# Editing an antibody against a NifU family protein

The target is the SUF system NifU family Fe-S cluster assembly protein from the Terrabacteria group.

Target sequence: MSMDYREYILDHYRDPRNYGELENPTIHAEDSNPLCGDQLSMDLLVEGDRVKEVRFKGRGCAISQASASMLTEMIEGKTVQEVVKLGKDDVLEALGISISPARTKCAFLGLRVLHRSLVMAGLERQPAGDDEDER

Starting antibody Fv, with VH and VL each numbered sequentially: VH: QITLKESGPTLVKPTQTLTLTCSFSGFSDSIDSVSVGWIRQPPGKALEWLALIRRYGPNAHTTSLKTRLTISKDTSKNQVVLTMTNMDPVDTATYYCARALFVGPTGSYPMDIWGQGTTVTVSS VL: ELVLTQPPSVSAAPGQKVTISCSGSSSDAGDFGISWYQQLPGTAPKLLIYDNNKRPSGIPDRFSGSKSGTSATLGITGLQTGDEADYYCGTFLQIEPVFVFGGGTELTVL

Here is the predicted structure of the unmutated complex.
Amino acid sequence: MSMDYREYILDHYRDPRNYGELENPTIHAEDSNPLCGDQLSMDLLVEGDRVKEVRFKGRGCAISQASASMLTEMIEGKTVQEVVKLGKDDVLEALGISISPARTKCAFLGLRVLHRSLVMAGLERQPAGDDEDER
Amino acid sequence: QITLKESGPTLVKPTQTLTLTCSFSGFSDSIDSVSVGWIRQPPGKALEWLALIRRYGPNAHTTSLKTRLTISKDTSKNQVVLTMTNMDPVDTATYYCARALFVGPTGSYPMDIWGQGTTVTVSS
Amino acid sequence: ELVLTQPPSVSAAPGQKVTISCSGSSSDAGDFGISWYQQLPGTAPKLLIYDNNKRPSGIPDRFSGSKSGTSATLGITGLQTGDEADYYCGTFLQIEPVFVFGGGTELTVL
């Protein structure tokens, strides 16, 4: 049964998937968005070339928290090779609604934390000279 | 080159459940990486969109048939399955499956590759 | 609920230009990407235009699309007898979510 996309976003905001922390994560990364005051951290458990478990924690607007919740579902159980290919269009697709320019940094905070975590762990090359948000 | 093909019964009786399958060929990735829509066209009438199963996000169904439609993926067979319950003679139509692409930021789902269609007649 | 209204039919001579309109019944259509489909007799639909004005690979530039507010237009120049077909506009409503087709336009090339 499909639901209204506003209800879908609010469901992920109020009942976030994979919320919390991992006791012994392989990777921990965090970041914030000064424009809306959002904060988000992410724990990954990577075994071999797969993201076995993921958790996120944070505070902020519904868009930033819901997109992070959706993102954890998209990456859980996937290979690192699959995860490094995720970009802004994938997050926009998951959100399913138009995002105003003022909210784009909110929408992509989780994606930025994810890619930062993979770069920190040596599982992804850092983009040359680029802000992570431009990707 | 990706192609799609619909399969299923060509004749069903009123009240029966219709099950249609959309099979992909020329595609090496999992069916989980694509979005697929179902569309029907009664003889001599306009296209009617039925449902969409998305790569990400919830399934979508035309409002008038929402309680009768189920759309799912069978990853092991690289297929998308449409089920429509309680068939009636007015459901006689050609049924198409089509690959749908997300185009952001407008969030549209144009359907760029279509199957050839399968004609389903609902009759006693 | 959004309704996309198209003229039932249009006609023009070979070599001429024709336009086919697609009018939305509410302001919701103003923010969404319109796609256009050609259905030749006895065949499946084929995507001609997406996101209001973009052509997929393989579609000749004599097919064009535009959108102003809640109204979209498909333009076809250099009409050929092979263009005789039904043409549909469509769009996806993100919030519902549902896809909606217009009622279709029959193009006759005289």

All structures and binding effects described here are computed predictions rather than measurements.

## 1. VH positions 55 and 102

What happens with R to H at position 55 and F to N at position 102 of VH? The result is a far poorer predicted binder than the starting design.

VH R55, in CDR-H2, forms salt bridges with target D90 and E93, while VH F102, in CDR-H3, rests against target L92 and E93. The variant cannot be placed reliably on the target. Losing the positive charge, the aromatic ring or both could be responsible, and neither edit is kept.

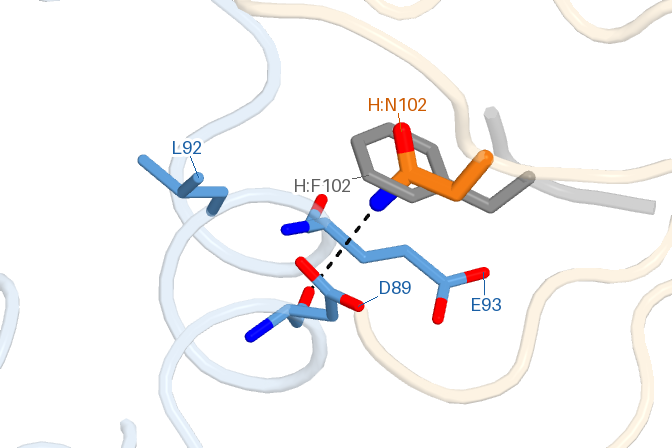
F to N at VH position 102, with the old side chain in gray, the new one in orange and target D89, L92 and E93 in blue. Throughout, dashed lines are the polar contacts of just the one model drawn; a bond that most other predictions lack is treated as absent in the text.

## 2. VH positions 57 and 106

How does the starting design respond to G to E at position 57 and T to H at position 106 of VH? It becomes far inferior by the score, so both edits are dropped.

VH G57, in CDR-H2, just grazes target Y5 and Y8, and VH T106, in CDR-H3, has no lasting contact. The variant's binding position is uncertain. A charged glutamate may fit badly beside the tyrosines, but its effect cannot be separated from the histidine's.

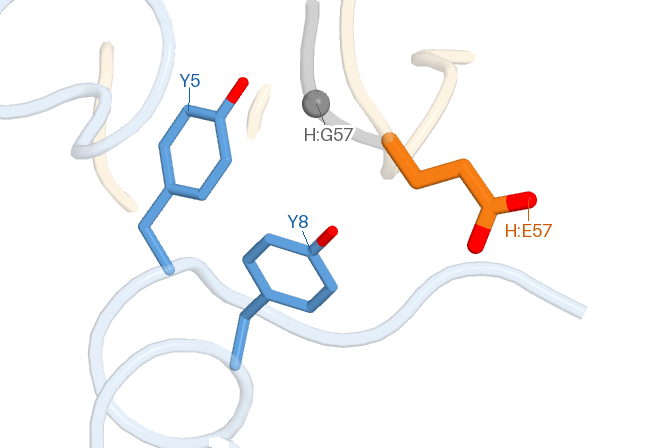
G to E at VH position 57, with target Y5 and Y8.

## 3. VH position 54

What does R to S at position 54 of VH do? It gives a poorer predicted binder, and the starting design stays.

This CDR-H2 arginine lies against target Y5 and hydrogen-bonds to it. Serine is probably too short to do the same, though the variant yields no dependable complex to inspect.

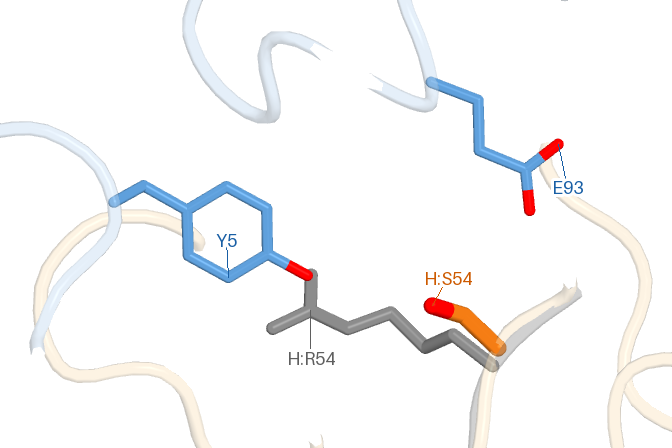
R to S at VH position 54, with target Y5 and E93.

## 4. VH position 55

What follows from R to E at position 55 of VH? By the score, this variant is far inferior to the starting design and is set aside.

The arginine pairs with the acidic target residues D90 and E93. Glutamate puts a negative charge in its place, and no convincing bound arrangement emerges. Exchanging attraction for repulsion is the likely cause.

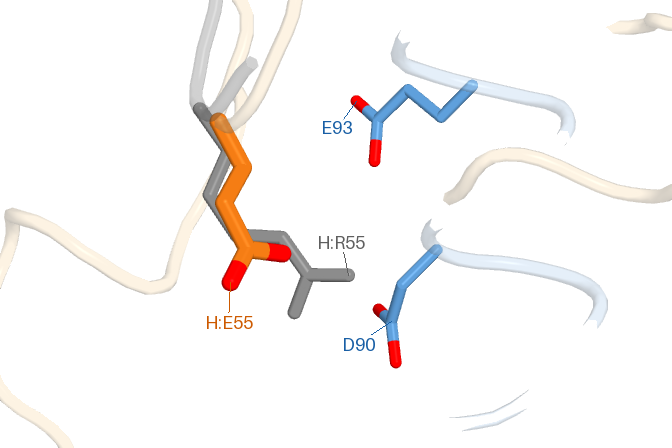
R to E at VH position 55, with target D90 and E93.

## 5. VL position 92

How does F to Y at position 92 of VL fare? The variant is a far better predicted binder and becomes the best design so far.

The edit adds a hydroxyl in CDR-L3, yet neither ring touches the target consistently. Elsewhere, VH Y109 gains a hydrogen bond to target E93, VH R54 loses its hydrogen bond to target Y5, and VL Q94 loses contact with target G96. The loops may settle differently, but these contacts do not explain so large a gain.

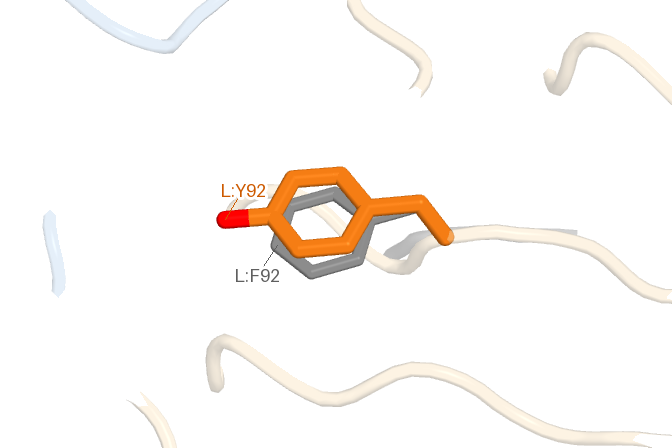
F to Y at VL position 92, with no target residue close enough to draw.

## 6. VH position 55

With VL Y92 carried forward, what comes of R to K at position 55 of VH? Predicted binding is about level with the best design so far, which keeps its arginine.

Lysine retains the salt bridge to target D90 but not the one to E93. Read alongside step 4, this suggests that positive charge matters more here than arginine's particular shape.

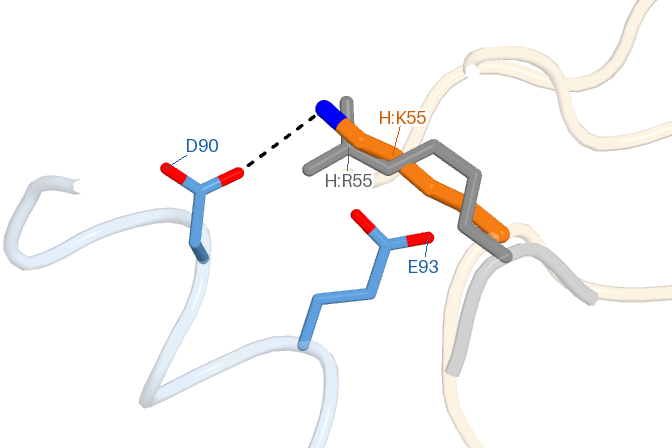
R to K at VH position 55, with target D90 and E93.

## 7. VH position 54

What about R to L at position 54 of VH? This is a far poorer predicted binder than the best design so far, so arginine stays.

Where arginine leans on target Y5, leucine only brushes it. VL Q94 gains contact with target Y5 and G96, and VL P97 with target D4. However, VL Q94 loses its hydrogen bonds to target S98, and VL I95 its backbone hydrogen bond with target Y5. Since serine also does poorly, arginine's long polar side chain may help hold the target in register.

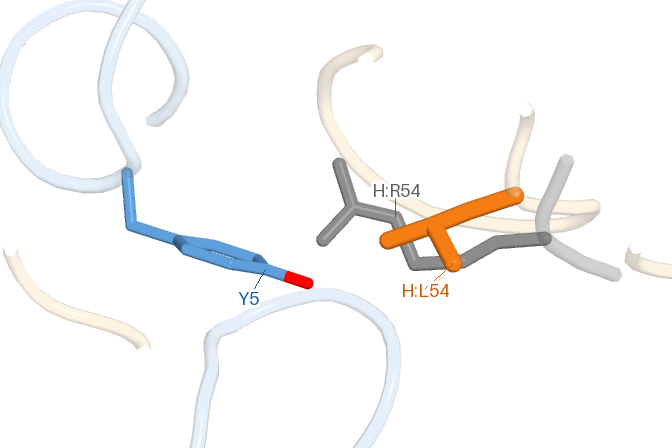
R to L at VH position 54, with target Y5.

## 8. VH positions 55 and 56

What if VH takes R to L at position 55 together with Y to R at position 56? The pair is far inferior by the score and is discarded.

VH L55 gives up the salt bridges and scarcely reaches target E93. VH R56 covers target M74, D90, E93 and A94, as the tyrosine does, and adds a salt bridge to D90. VH R54 regains its hydrogen bond to target Y5 and VH Y109 settles against target E93, but VL I95 loses its backbone bond with target Y5 and its contact with R6. Moving the charge one position along apparently does not compensate, although neither edit can be blamed alone.

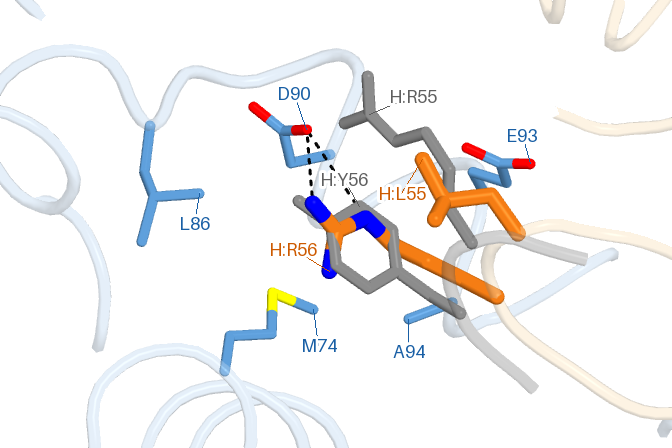
R to L at VH position 55 and Y to R at VH position 56, with target M74, L86, D90, E93 and A94.

## 9. VH position 103

Where does V to N at position 103 of VH lead? The score is essentially unchanged, and the edit is not kept.

Neither residue makes steady contact with the target from this CDR-H3 position, which may be why a polar side chain can replace a hydrophobic one.

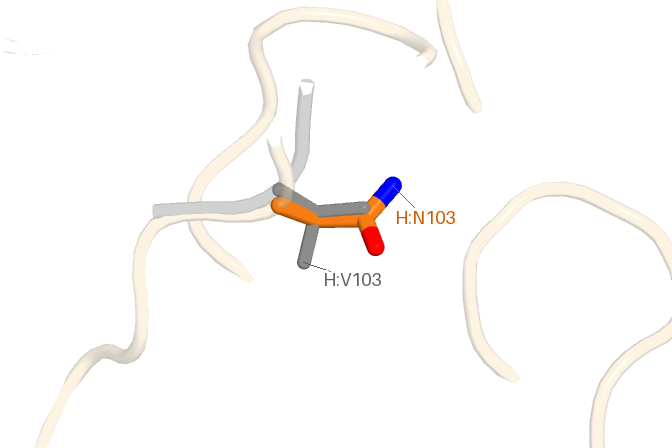
V to N at VH position 103, with no target residue near enough to show.

## 10. VH positions 59 and 107

How do N to Q at position 59 and G to V at position 107 of VH work out? Together they are superior by the score, and both join VL Y92 in the best design so far.

VH position 59, in CDR-H2, has no lasting target contact before or after. VH G107, in CDR-H3, has none either, but valine there nestles against target G96 and I97. Meanwhile, VH Y109 loses its hydrogen bond to target E93. The added hydrophobic contact is a plausible source of the gain, though neither edit is tested alone.

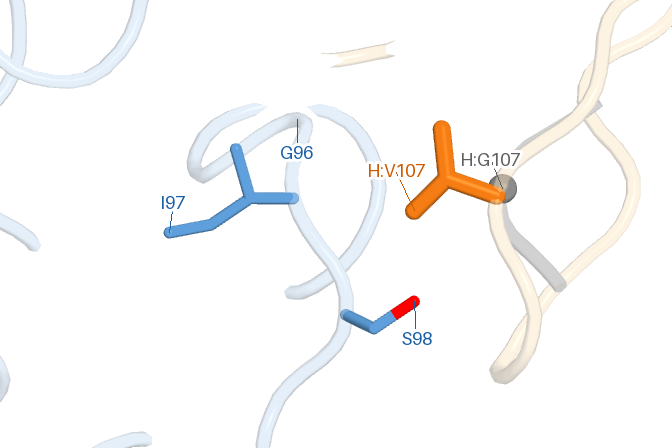
G to V at VH position 107, with target G96, I97 and S98.

## 11. VH positions 58 and 109

What is the effect of P to D at position 58 and Y to K at position 109 of VH? They make a far poorer predicted binder than the best design so far and are left behind.

VH P58, in CDR-H2, sits against target Y5 and Y8, while VH Y109, in CDR-H3, now only skims target E93. The variant has no trustworthy placement. Aspartate probably suits the aromatic rings less well than nonpolar proline does, but the lysine may also contribute.

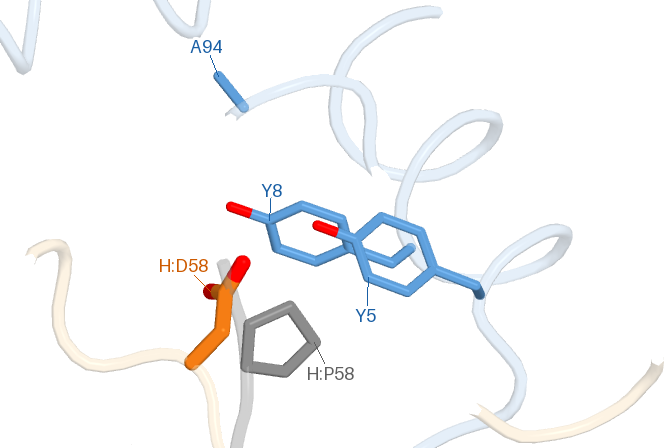
P to D at VH position 58, laid onto the earlier design's pose, with target Y5, Y8 and A94.

## 12. VH position 56

How does Y to T at position 56 of VH compare? It is inferior by the score, so tyrosine remains.

Threonine still meets target E93 and A94 but no longer reaches M74 or D90. The smaller side chain seems unable to span the helical surface that the ring covers.

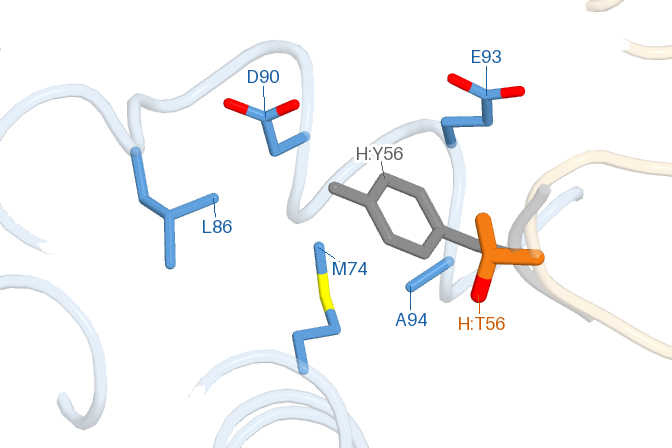
Y to T at VH position 56, with target M74, L86, D90, E93 and A94.

## 13. VH positions 56 and 57

What do Y to I at position 56 and G to W at position 57 of VH produce? A far poorer predicted binder results, and neither edit is retained.

The edits remove the ring that covers target M74, D90, E93 and A94 and add bulk where glycine lies close to target Y5 and Y8. The modelled complex is too uncertain to show new contacts, so lost coverage and crowding are both possible causes.

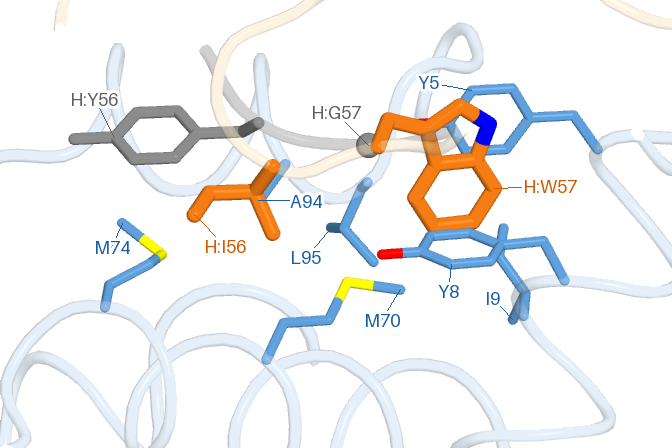
Y to I at VH position 56 and G to W at VH position 57, laid onto the earlier design's pose, with target residues including Y5, Y8, M74 and A94.

## 14. VH position 56

What does Y to N at position 56 of VH bring? By the score, the variant is far inferior to the best design so far and is dropped.

With asparagine, the antibody finds no well-defined position on the target. As with threonine, a small polar side chain probably cannot replace tyrosine's broad contact, though the contacts do not show why asparagine costs more.

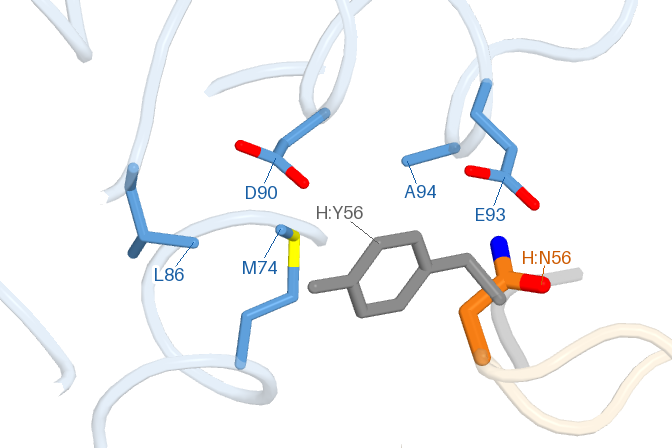
Y to N at VH position 56, with target M74, L86, D90, E93 and A94.

## The resulting design and what the target wants

The best design overall comes from step 10 and is a far better predicted binder than the start. It carries F to Y at position 92 of VL, plus N to Q at position 59 and G to V at position 107 of VH.

Final sequence: VH: QITLKESGPTLVKPTQTLTLTCSFSGFSDSIDSVSVGWIRQPPGKALEWLALIRRYGPQAHTTSLKTRLTISKDTSKNQVVLTMTNMDPVDTATYYCARALFVGPTVSYPMDIWGQGTTVTVSS VL: ELVLTQPPSVSAAPGQKVTISCSGSSSDAGDFGISWYQQLPGTAPKLLIYDNNKRPSGIPDRFSGSKSGTSATLGITGLQTGDEADYYCGTYLQIEPVFVFGGGTELTVL

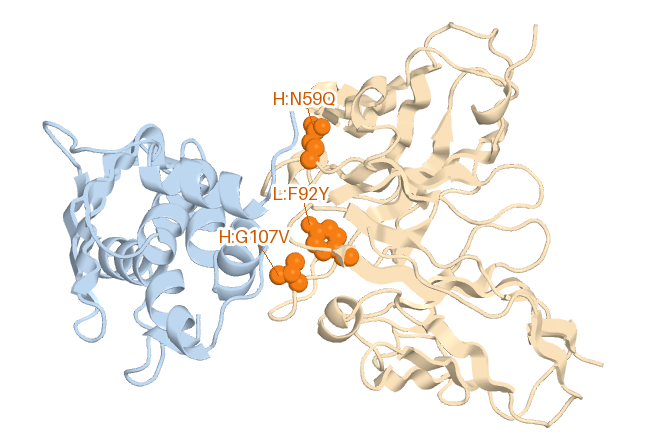
The final complex, with the target in pale blue, the binder in pale orange and the side chains that differ from the start as orange spheres.

In CDR-H2, the predictions favor arginine at VH 54 against target Y5, a positive charge at VH 55 facing target D90 and E93, and a broad tyrosine ring at VH 56 reaching target M74 and A94. Paired edits give weaker support for keeping small VH G57 and nonpolar VH P58 beside target Y5 and Y8, and aromatic VH F102 against target L92 and E93.

In CDR-L3, the modelled interface includes VL Q94 hydrogen-bonding to target S98, the VL I95 backbone pairing with that of target Y5, and VL P97 resting on the same tyrosine, though none of these is varied. The predictions strongly favor tyrosine at VL 92 despite its lack of steady contact. They also favor hydrophobic VH V107 against target G96 and I97, in combination with VH Q59.

They weigh against a negative charge at VH 55, serine or leucine at VH 54, and small polar side chains at VH 56. Less certainly, they disfavor neutral residues at VH 55 and acidic or bulky ones at VH 57 and 58, next to the target's tyrosines.